The target was a DUF1559 domain-containing protein from the Terrabacteria group.

Target sequence: MTLGCPTSYHPRIVPAAWEVKTAFQPFEHGAMIWSDHIGWYPQPVIYVLYADSTYERLEDTYDPEVDPVSGGETPPEGLTEPILGFGKVWREQPGIRDRLGWGTTDESPGVGRFQLFWGGQMLWISQTNQTYVFTPTRADVFQVPFAEE

Starting minibinder: GFEEFLKEFREDLEEFLKEFRKELEKKGGKMSFDEIFDRWSRFFEKMLRKLEEMGGDEEDFERLFKLMSRIFTEFLKQYKKGNIDYDELLDLV

This is the structural model for those sequences.
């Protein structure tokens, strides 16, 4: 187990867990999760989740005034090209497109809960009703919000 | 109280920034967002523990989270410009 203890040191403290807006998109070989903020950092972030349980954490730099909505490609039948922030990451970050493949559905909006803990973070999202636990090397997935266990 | 915590926080932040500056310089002035977020999160987690050990209440933690957000946001802004004023970051405390 690479996880430490949760960083929710003060059960009376609302800021120990943050309610967030999220987006989720599954891909042939992984997924992406967008969160409008992560804990004390108030800007949007994209997690790229790979099939081998590794992940990347990136800023969402999509700007509708300068960035195209899509790359304008034609996906294989039954698949979709990611758009907006997911699309920008997928097109522009080296290796991500090749590792993930195409989207298997469009992105879904939702809500989530972000928590700090010792050595990592937890993010529950409504779209999958799963909790993602991020350590320096892994993104592990659990069926229910981890903090409620 | 919280004023005592802030004194310790500022001292620990100064030490953290010195070590962070050395690491950043060793890497040619470039670190990924993930590396930056990881280093700063570890520091802030240590400060959350210290505030808890000193008996901080809900209002104290809210103040600390807001302070951490301000400091990190300003650091990232300066980092992206390529010119970090570490004394200015300390003065946010």

Every structure and binding outcome that follows was predicted by computer rather than measured.

## Round 1: S69I/F72Y

We began with S69I/F72Y, in the binder's third helix, and it ranked far worse than the starting design, our first baseline. S69 had hydrogen-bonded to the backbone of target W40, while F72 lay against target W40 and Y41. Isoleucine has no hydroxyl to make that bond, and tyrosine added one to a greasy contact. Either could have hurt, but the variant could not be placed reliably on the target.

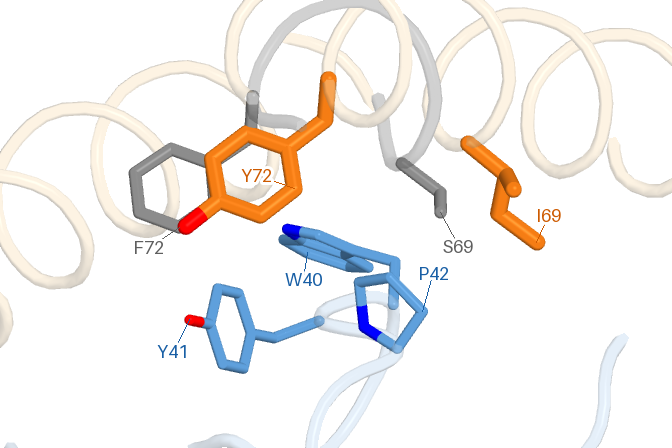
S69I/F72Y near target W40, Y41 and P42, with old side chains in gray, new ones in orange and target residues in blue. The close-ups each come from a single predicted structure, whose polar contacts are dashed; a bond that most other predictions lack is treated as absent in the text.

## Round 2: L76A

With L76A, predicted affinity fell sharply. Further along helix 3, L76 had rested against the ring of target Y41, and with alanine there, no dependable binding mode emerged. This was a single mutation, so we can draw a cleaner lesson: a methyl group was probably too short to replace leucine's hydrophobic contact.

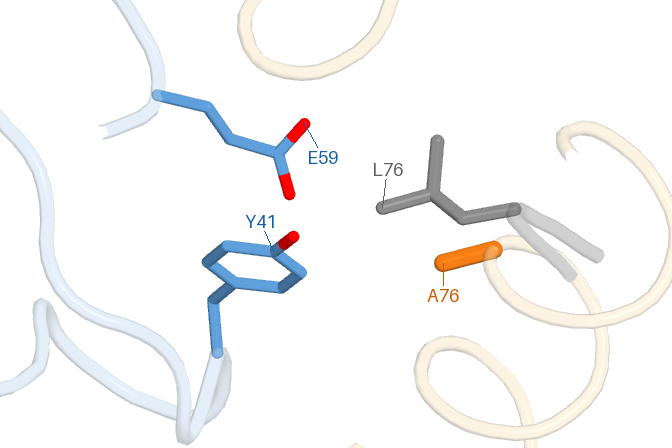
L76A beside target Y41 and E59.

## Round 3: F33N/L76V

F33N/L76V ranked far below the baseline. F33, in helix 2, had reached across target Y41, V45, R57, L58 and E59. Asparagine offered a small polar amide in place of that broad ring, while valine shortened the side chain at 76. The modelled arrangement became uncertain, plausibly because both mutations withdrew cover from target Y41.

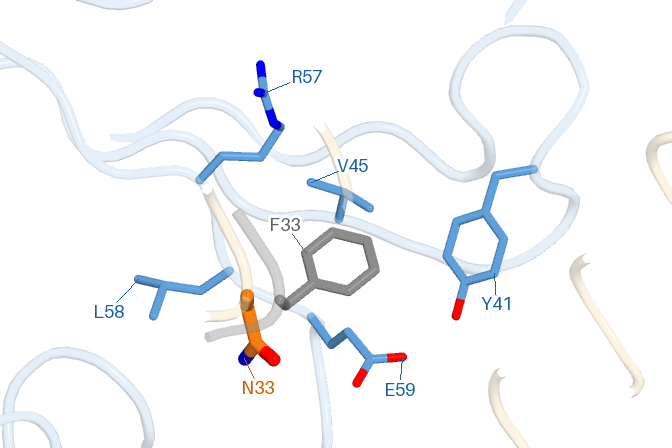
F33N, with the variant laid onto the earlier design's pose, near target Y41, V45, R57, L58 and E59.

## Round 4: S69Y/F72Q

Next came S69Y/F72Q, and predicted affinity fell. Y69 spread over target L3, G4, W40 and P42, and Q72 met target W40, Y41 and P42. But the serine's hydrogen bond was gone, and binder D34 and E45 lost their packing with target R57 and W118, respectively. Notice that touching new residues was not enough. The gains apparently did not repay the lost bond, ring and neighbouring contacts.

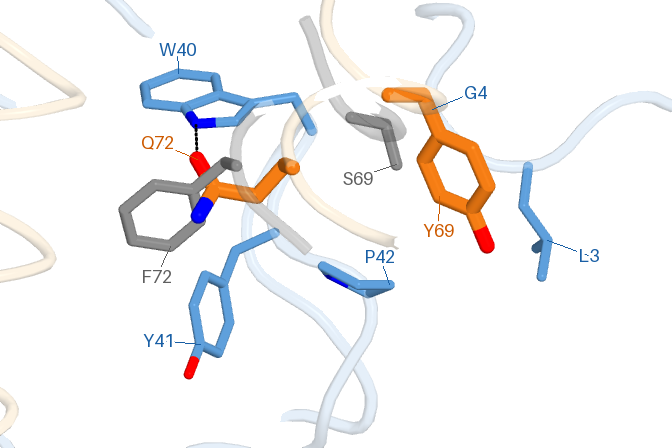
S69Y/F72Q with target L3, G4, W40, Y41 and P42.

## Round 5: L48I

L48I, in helix 2, ranked worse. Leucine had only grazed target L116, and isoleucine did the same, so the contacts did not explain the result. One possibility is that isoleucine, which branches close to the backbone, sat less comfortably within the helix.

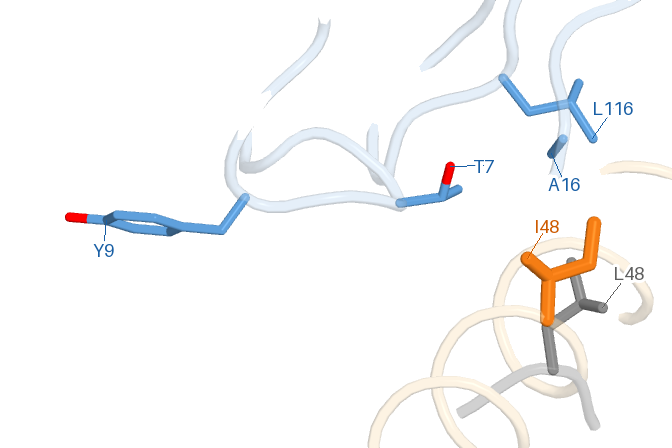
L48I near target T7, Y9, A16 and L116.

## Round 6: E52L/K80N

E52L/K80N brought a large fall in predicted affinity. E52, in helix 2, had merely brushed target H10, whereas K80, in helix 3, had formed a salt bridge with target E59. The variant had no trustworthy placement. Losing that charge pair to a short, neutral asparagine was the more obvious suspect, although E52L could have contributed.

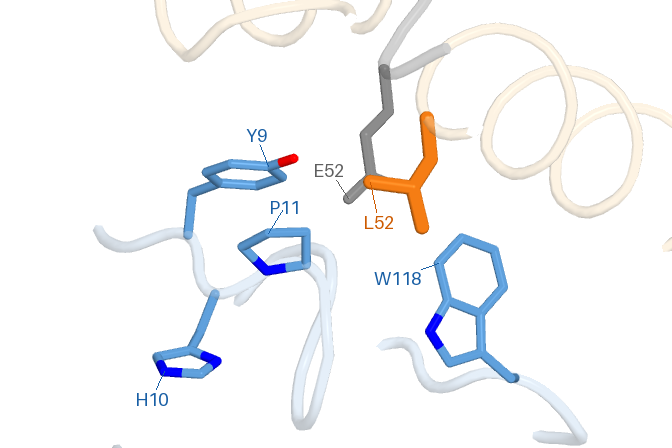
E52L near target Y9, H10, P11 and W118.

## Round 7: F44L/E52Y

F44L/E52Y ranked better and became the new baseline. In helix 2, L44 kept the contact that phenylalanine had made with target W40. Y52 found no consistent partner, while binder F65 gained a contact with target W40. Perhaps the smaller leucine let the binder settle around that tryptophan, but the mutations arrived together, and neither can take the credit alone.

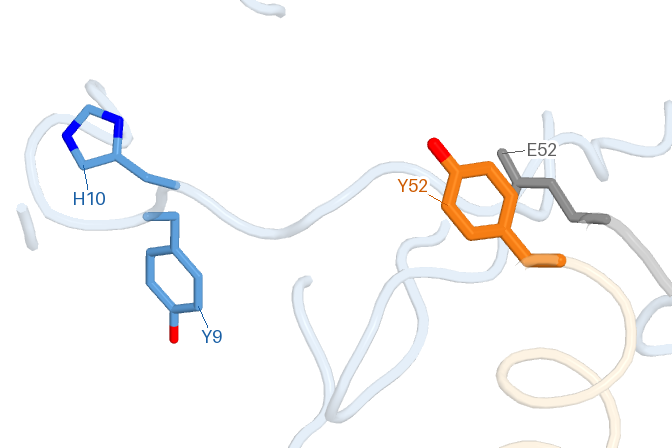
E52Y near target Y9 and H10.

## Round 8: L44H/R49N

Predicted affinity dropped steeply with L44H/R49N. L44 had given target W40 a nonpolar neighbour, and the long side chain of R49, also in helix 2, had lain against target W118. Histidine is more polar than leucine, and asparagine is much shorter than arginine. No convincing complex was predicted, possibly because both tryptophans had lost suitable partners.

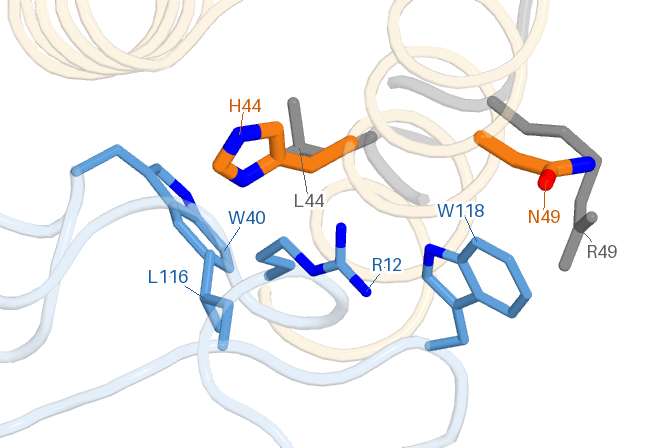
L44H/R49N with target R12, W40, L116 and W118.

## Round 9: S69V/F72T

S69V/F72T ranked much worse. Both new side chains touched target W40, but valine could not make the serine's hydrogen bond, and threonine did not reach target Y41 as phenylalanine had. Binder F65 also lost its contact with target W40. Each joint replacement of S69 and F72 had now ranked worse, suggesting that the original pair suited this loop, without telling us which member mattered more.

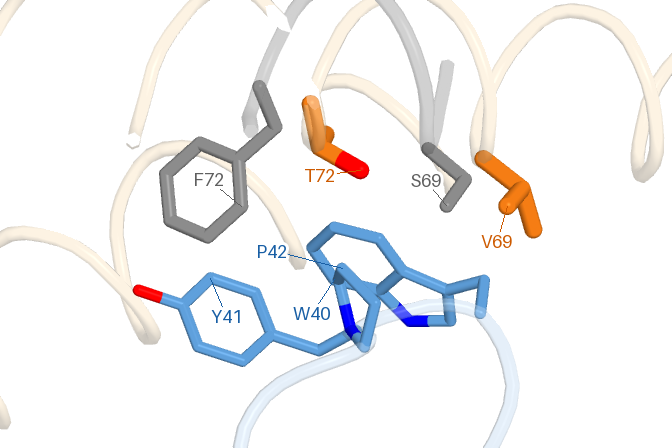
S69V/F72T beside target W40, Y41 and P42.

## Round 10: D34N

With D34N, predicted affinity rose, and the mutation joined the baseline. D34, in helix 2, had formed a salt bridge with target R57. Asparagine gave up the charge but stayed against R57, added contact with target Y55 and hydrogen-bonded to the backbone of target P136. Elsewhere, binder D38 met target P136, and Y52 met target R12.

Why might giving up a salt bridge help? An amide can donate a hydrogen bond to a backbone carbonyl, which a charged aspartate cannot, and it is cheaper to remove from water.

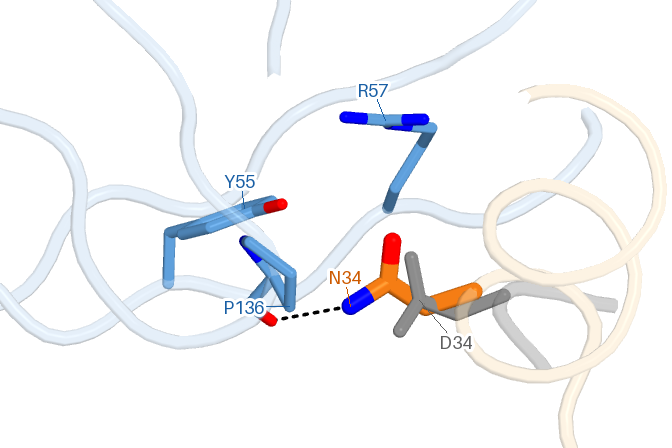
D34N with target Y55, R57 and P136.

## Round 11: L44I/R49T

L44I/R49T ranked below the new baseline. I44 still met target W40, and binder S41 gained a contact there, but T49 only skimmed target W118, where arginine had lain against the ring. Threonine's shorter reach was a possible cause, as was introducing two beta-branched residues into a helix.

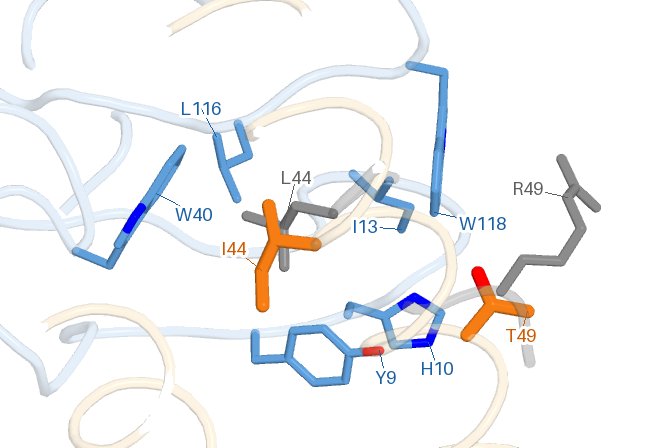
L44I/R49T with target Y9, H10, I13, W40, L116 and W118.

## Round 12: F65W

F65W lowered predicted affinity. From helix 3, F65 had contacted target A16, W18 and L116. Tryptophan kept A16 and W18 but lost L116. Binder F61 picked up target P15, while Y52 lost target R12. The larger ring seemed to fit this hydrophobic patch less well, rearranging the contacts around it.

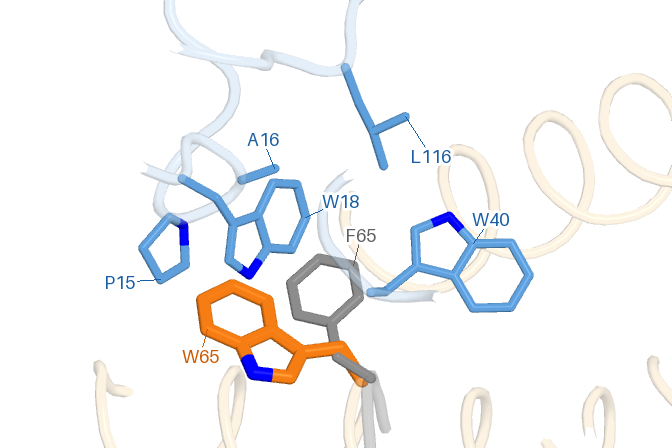
F65W among target P15, A16, W18, W40 and L116.

## Round 13: L48W/F72Y

For L48W/F72Y, the ranking was far worse. Where leucine had hardly reached target L116, W48 pressed against target Y9, P15, A16 and W118. Y72 retained the contacts with target W40 and Y41, though binder Y52 lost target R12. The contacts alone gave little reason for so large a fall. Crowding at 48 or a poorly accommodated hydroxyl at 72 might have been responsible.

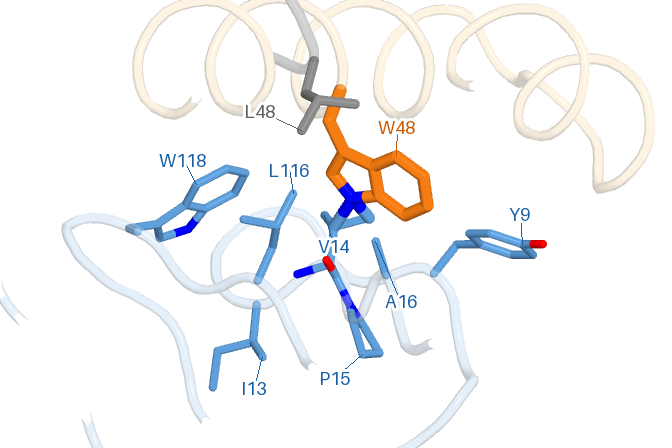
L48W with target Y9, I13, V14, P15, A16, L116 and W118.

## Round 14: L44I

On its own, L44I ranked worse. Isoleucine still touched target W40, but binder F65 lost target L116, and Y52 lost target R12. Leucine and isoleucine have the same atoms, so the branching presumably altered how the surrounding surface fitted. Think back to round 11: we did not need R49T to explain that decline.

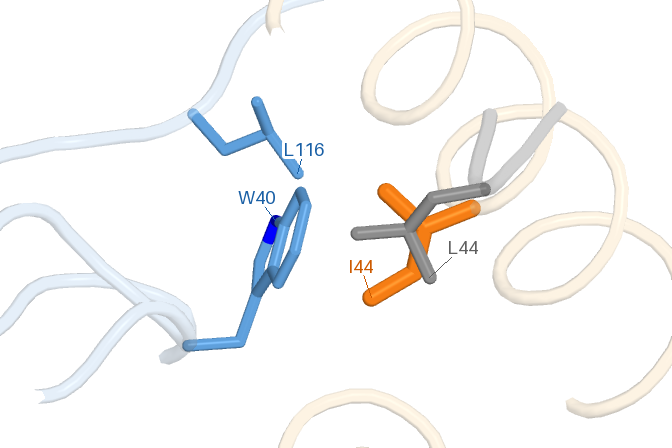
L44I beside target W40 and L116.

## Round 15: F37Y/D38N

F37Y/D38N raised predicted affinity, and both helix 2 mutations were carried into the baseline. Y37 preserved phenylalanine's contacts with target I38, W40 and R57 and extended to target Q121. N38 stayed against target P136, as aspartate had, and added hydrogen bonds to that residue's backbone and to target R57. This echoed D34N, with an amide again replacing an acid near P136, although we cannot separate its contribution from the tyrosine's.

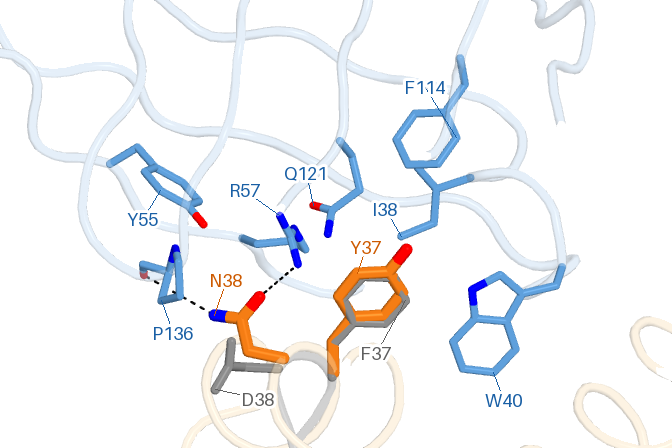
F37Y/D38N with target I38, W40, Y55, R57, F114, Q121 and P136.

## Round 16: L44Y

Predicted affinity fell with L44Y. Tyrosine kept leucine's contact with target W40 and also reached target L116, and binder Y37 gained a hydrogen bond to the backbone of target I38. However, binder F65 lost target A16 and L116, and N38 lost its bond to the backbone of target P136. The larger side chain appeared to win its extra contact at its neighbours' expense.

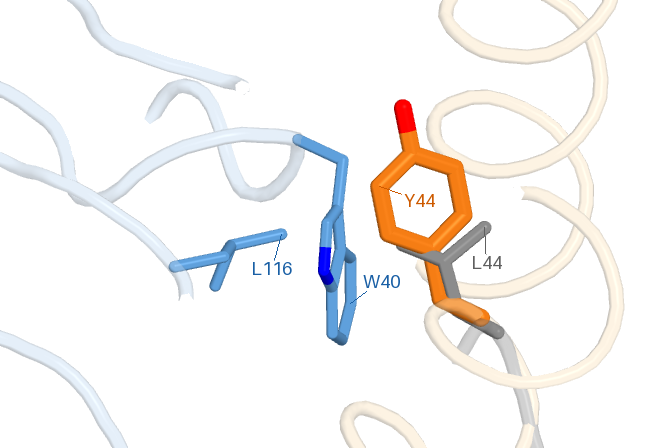
L44Y against target W40 and L116.

## Round 17: L44R/T73I

L44R/T73I ranked far worse. The binder shifted on the target, and R44 met target L116 instead of W40. In helix 3, T73 had scarcely touched target P42, whereas I73 lay against target W40, Y41 and P42. Meanwhile, binder N38 lost its hold on target P136, and E45 lost its hydrogen bond to the backbone of target G119. A charge in a hydrophobic site, a bulkier residue at 73, or both may have forced the move.

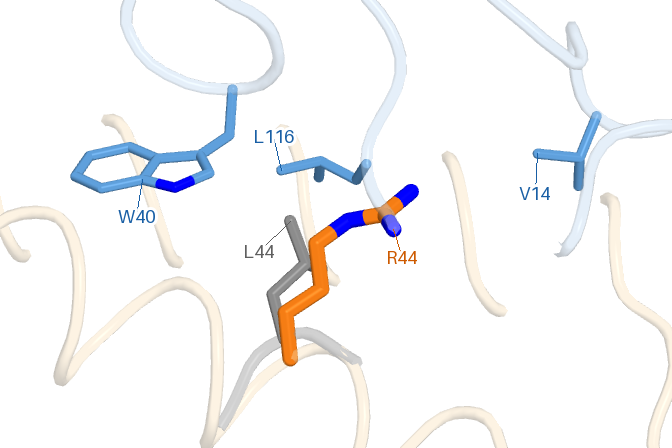
L44R near target V14, W40 and L116.

## Round 18: L48Q/K80M

With L48Q/K80M, predicted affinity fell a long way. L48 had lightly touched target L116 and W118, and Q48 was similarly marginal beside target A16 and L116. M80 made no lasting contact, so the salt bridge to target E59 disappeared. Binder N34 also lost its hydrogen bonds to target Y55 and P136, and Y37 lost target Q121. As in round 6, losing the lysine was a plausible cause, though a polar residue at 48 could also have been costly.

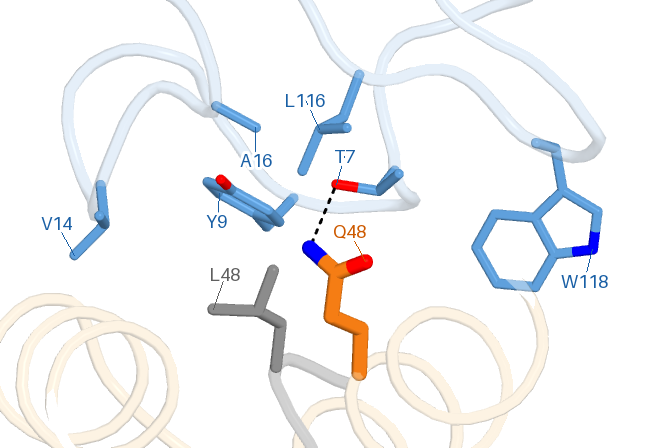
L48Q near target T7, Y9, V14, A16, L116 and W118.

## The design as a whole

The best design was the baseline from round 15, carrying D34N/F37Y/D38N/F44L/E52Y, all in helix 2. It ranked far better than the start, and its interface was predicted with confidence.

Final sequence: GFEEFLKEFREDLEEFLKEFRKELEKKGGKMSFNEIYNRWSRFLEKMLRKLYEMGGDEEDFERLFKLMSRIFTEFLKQYKKGNIDYDELLDLV

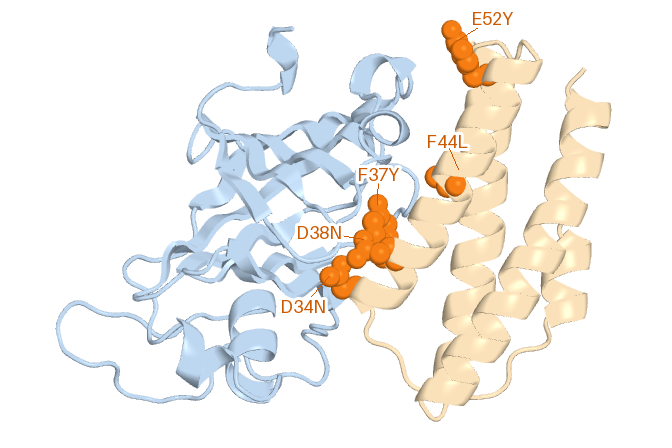
The whole final complex, with the target in pale blue, the binder in pale orange and side chains that differ from the start as orange spheres.

So what did this target want? The predictions favored a close hydrophobic fit around its W40 and Y41, supplied by binder F33, Y37, L44, M68, F72 and L76, with F65 extending to target A16, W18 and L116. Leucine was preferred to isoleucine or tyrosine at 44, phenylalanine to tryptophan at 65, and leucine to alanine at 76. Leucine also fared best at 48, despite making little contact.

Around target Y55, R57 and P136, the predictions favored neutral hydrogen-bonding amides, clearly at 34 and, together with Y37, at 38. The best design also kept S69 and E45 bonded to the target backbone, R49 against target W118, and K80 paired with target E59. Of these, E45 was never varied, and the others changed only alongside another mutation.

What the predictions argued against was trimming the side chains that covered target Y41, putting polar or charged groups at 44, and adding bulk that disturbed the neighbours. Several variants gained contacts and still ranked worse, while the favored ones kept the hydrophobic fit and the backbone hydrogen bonds together.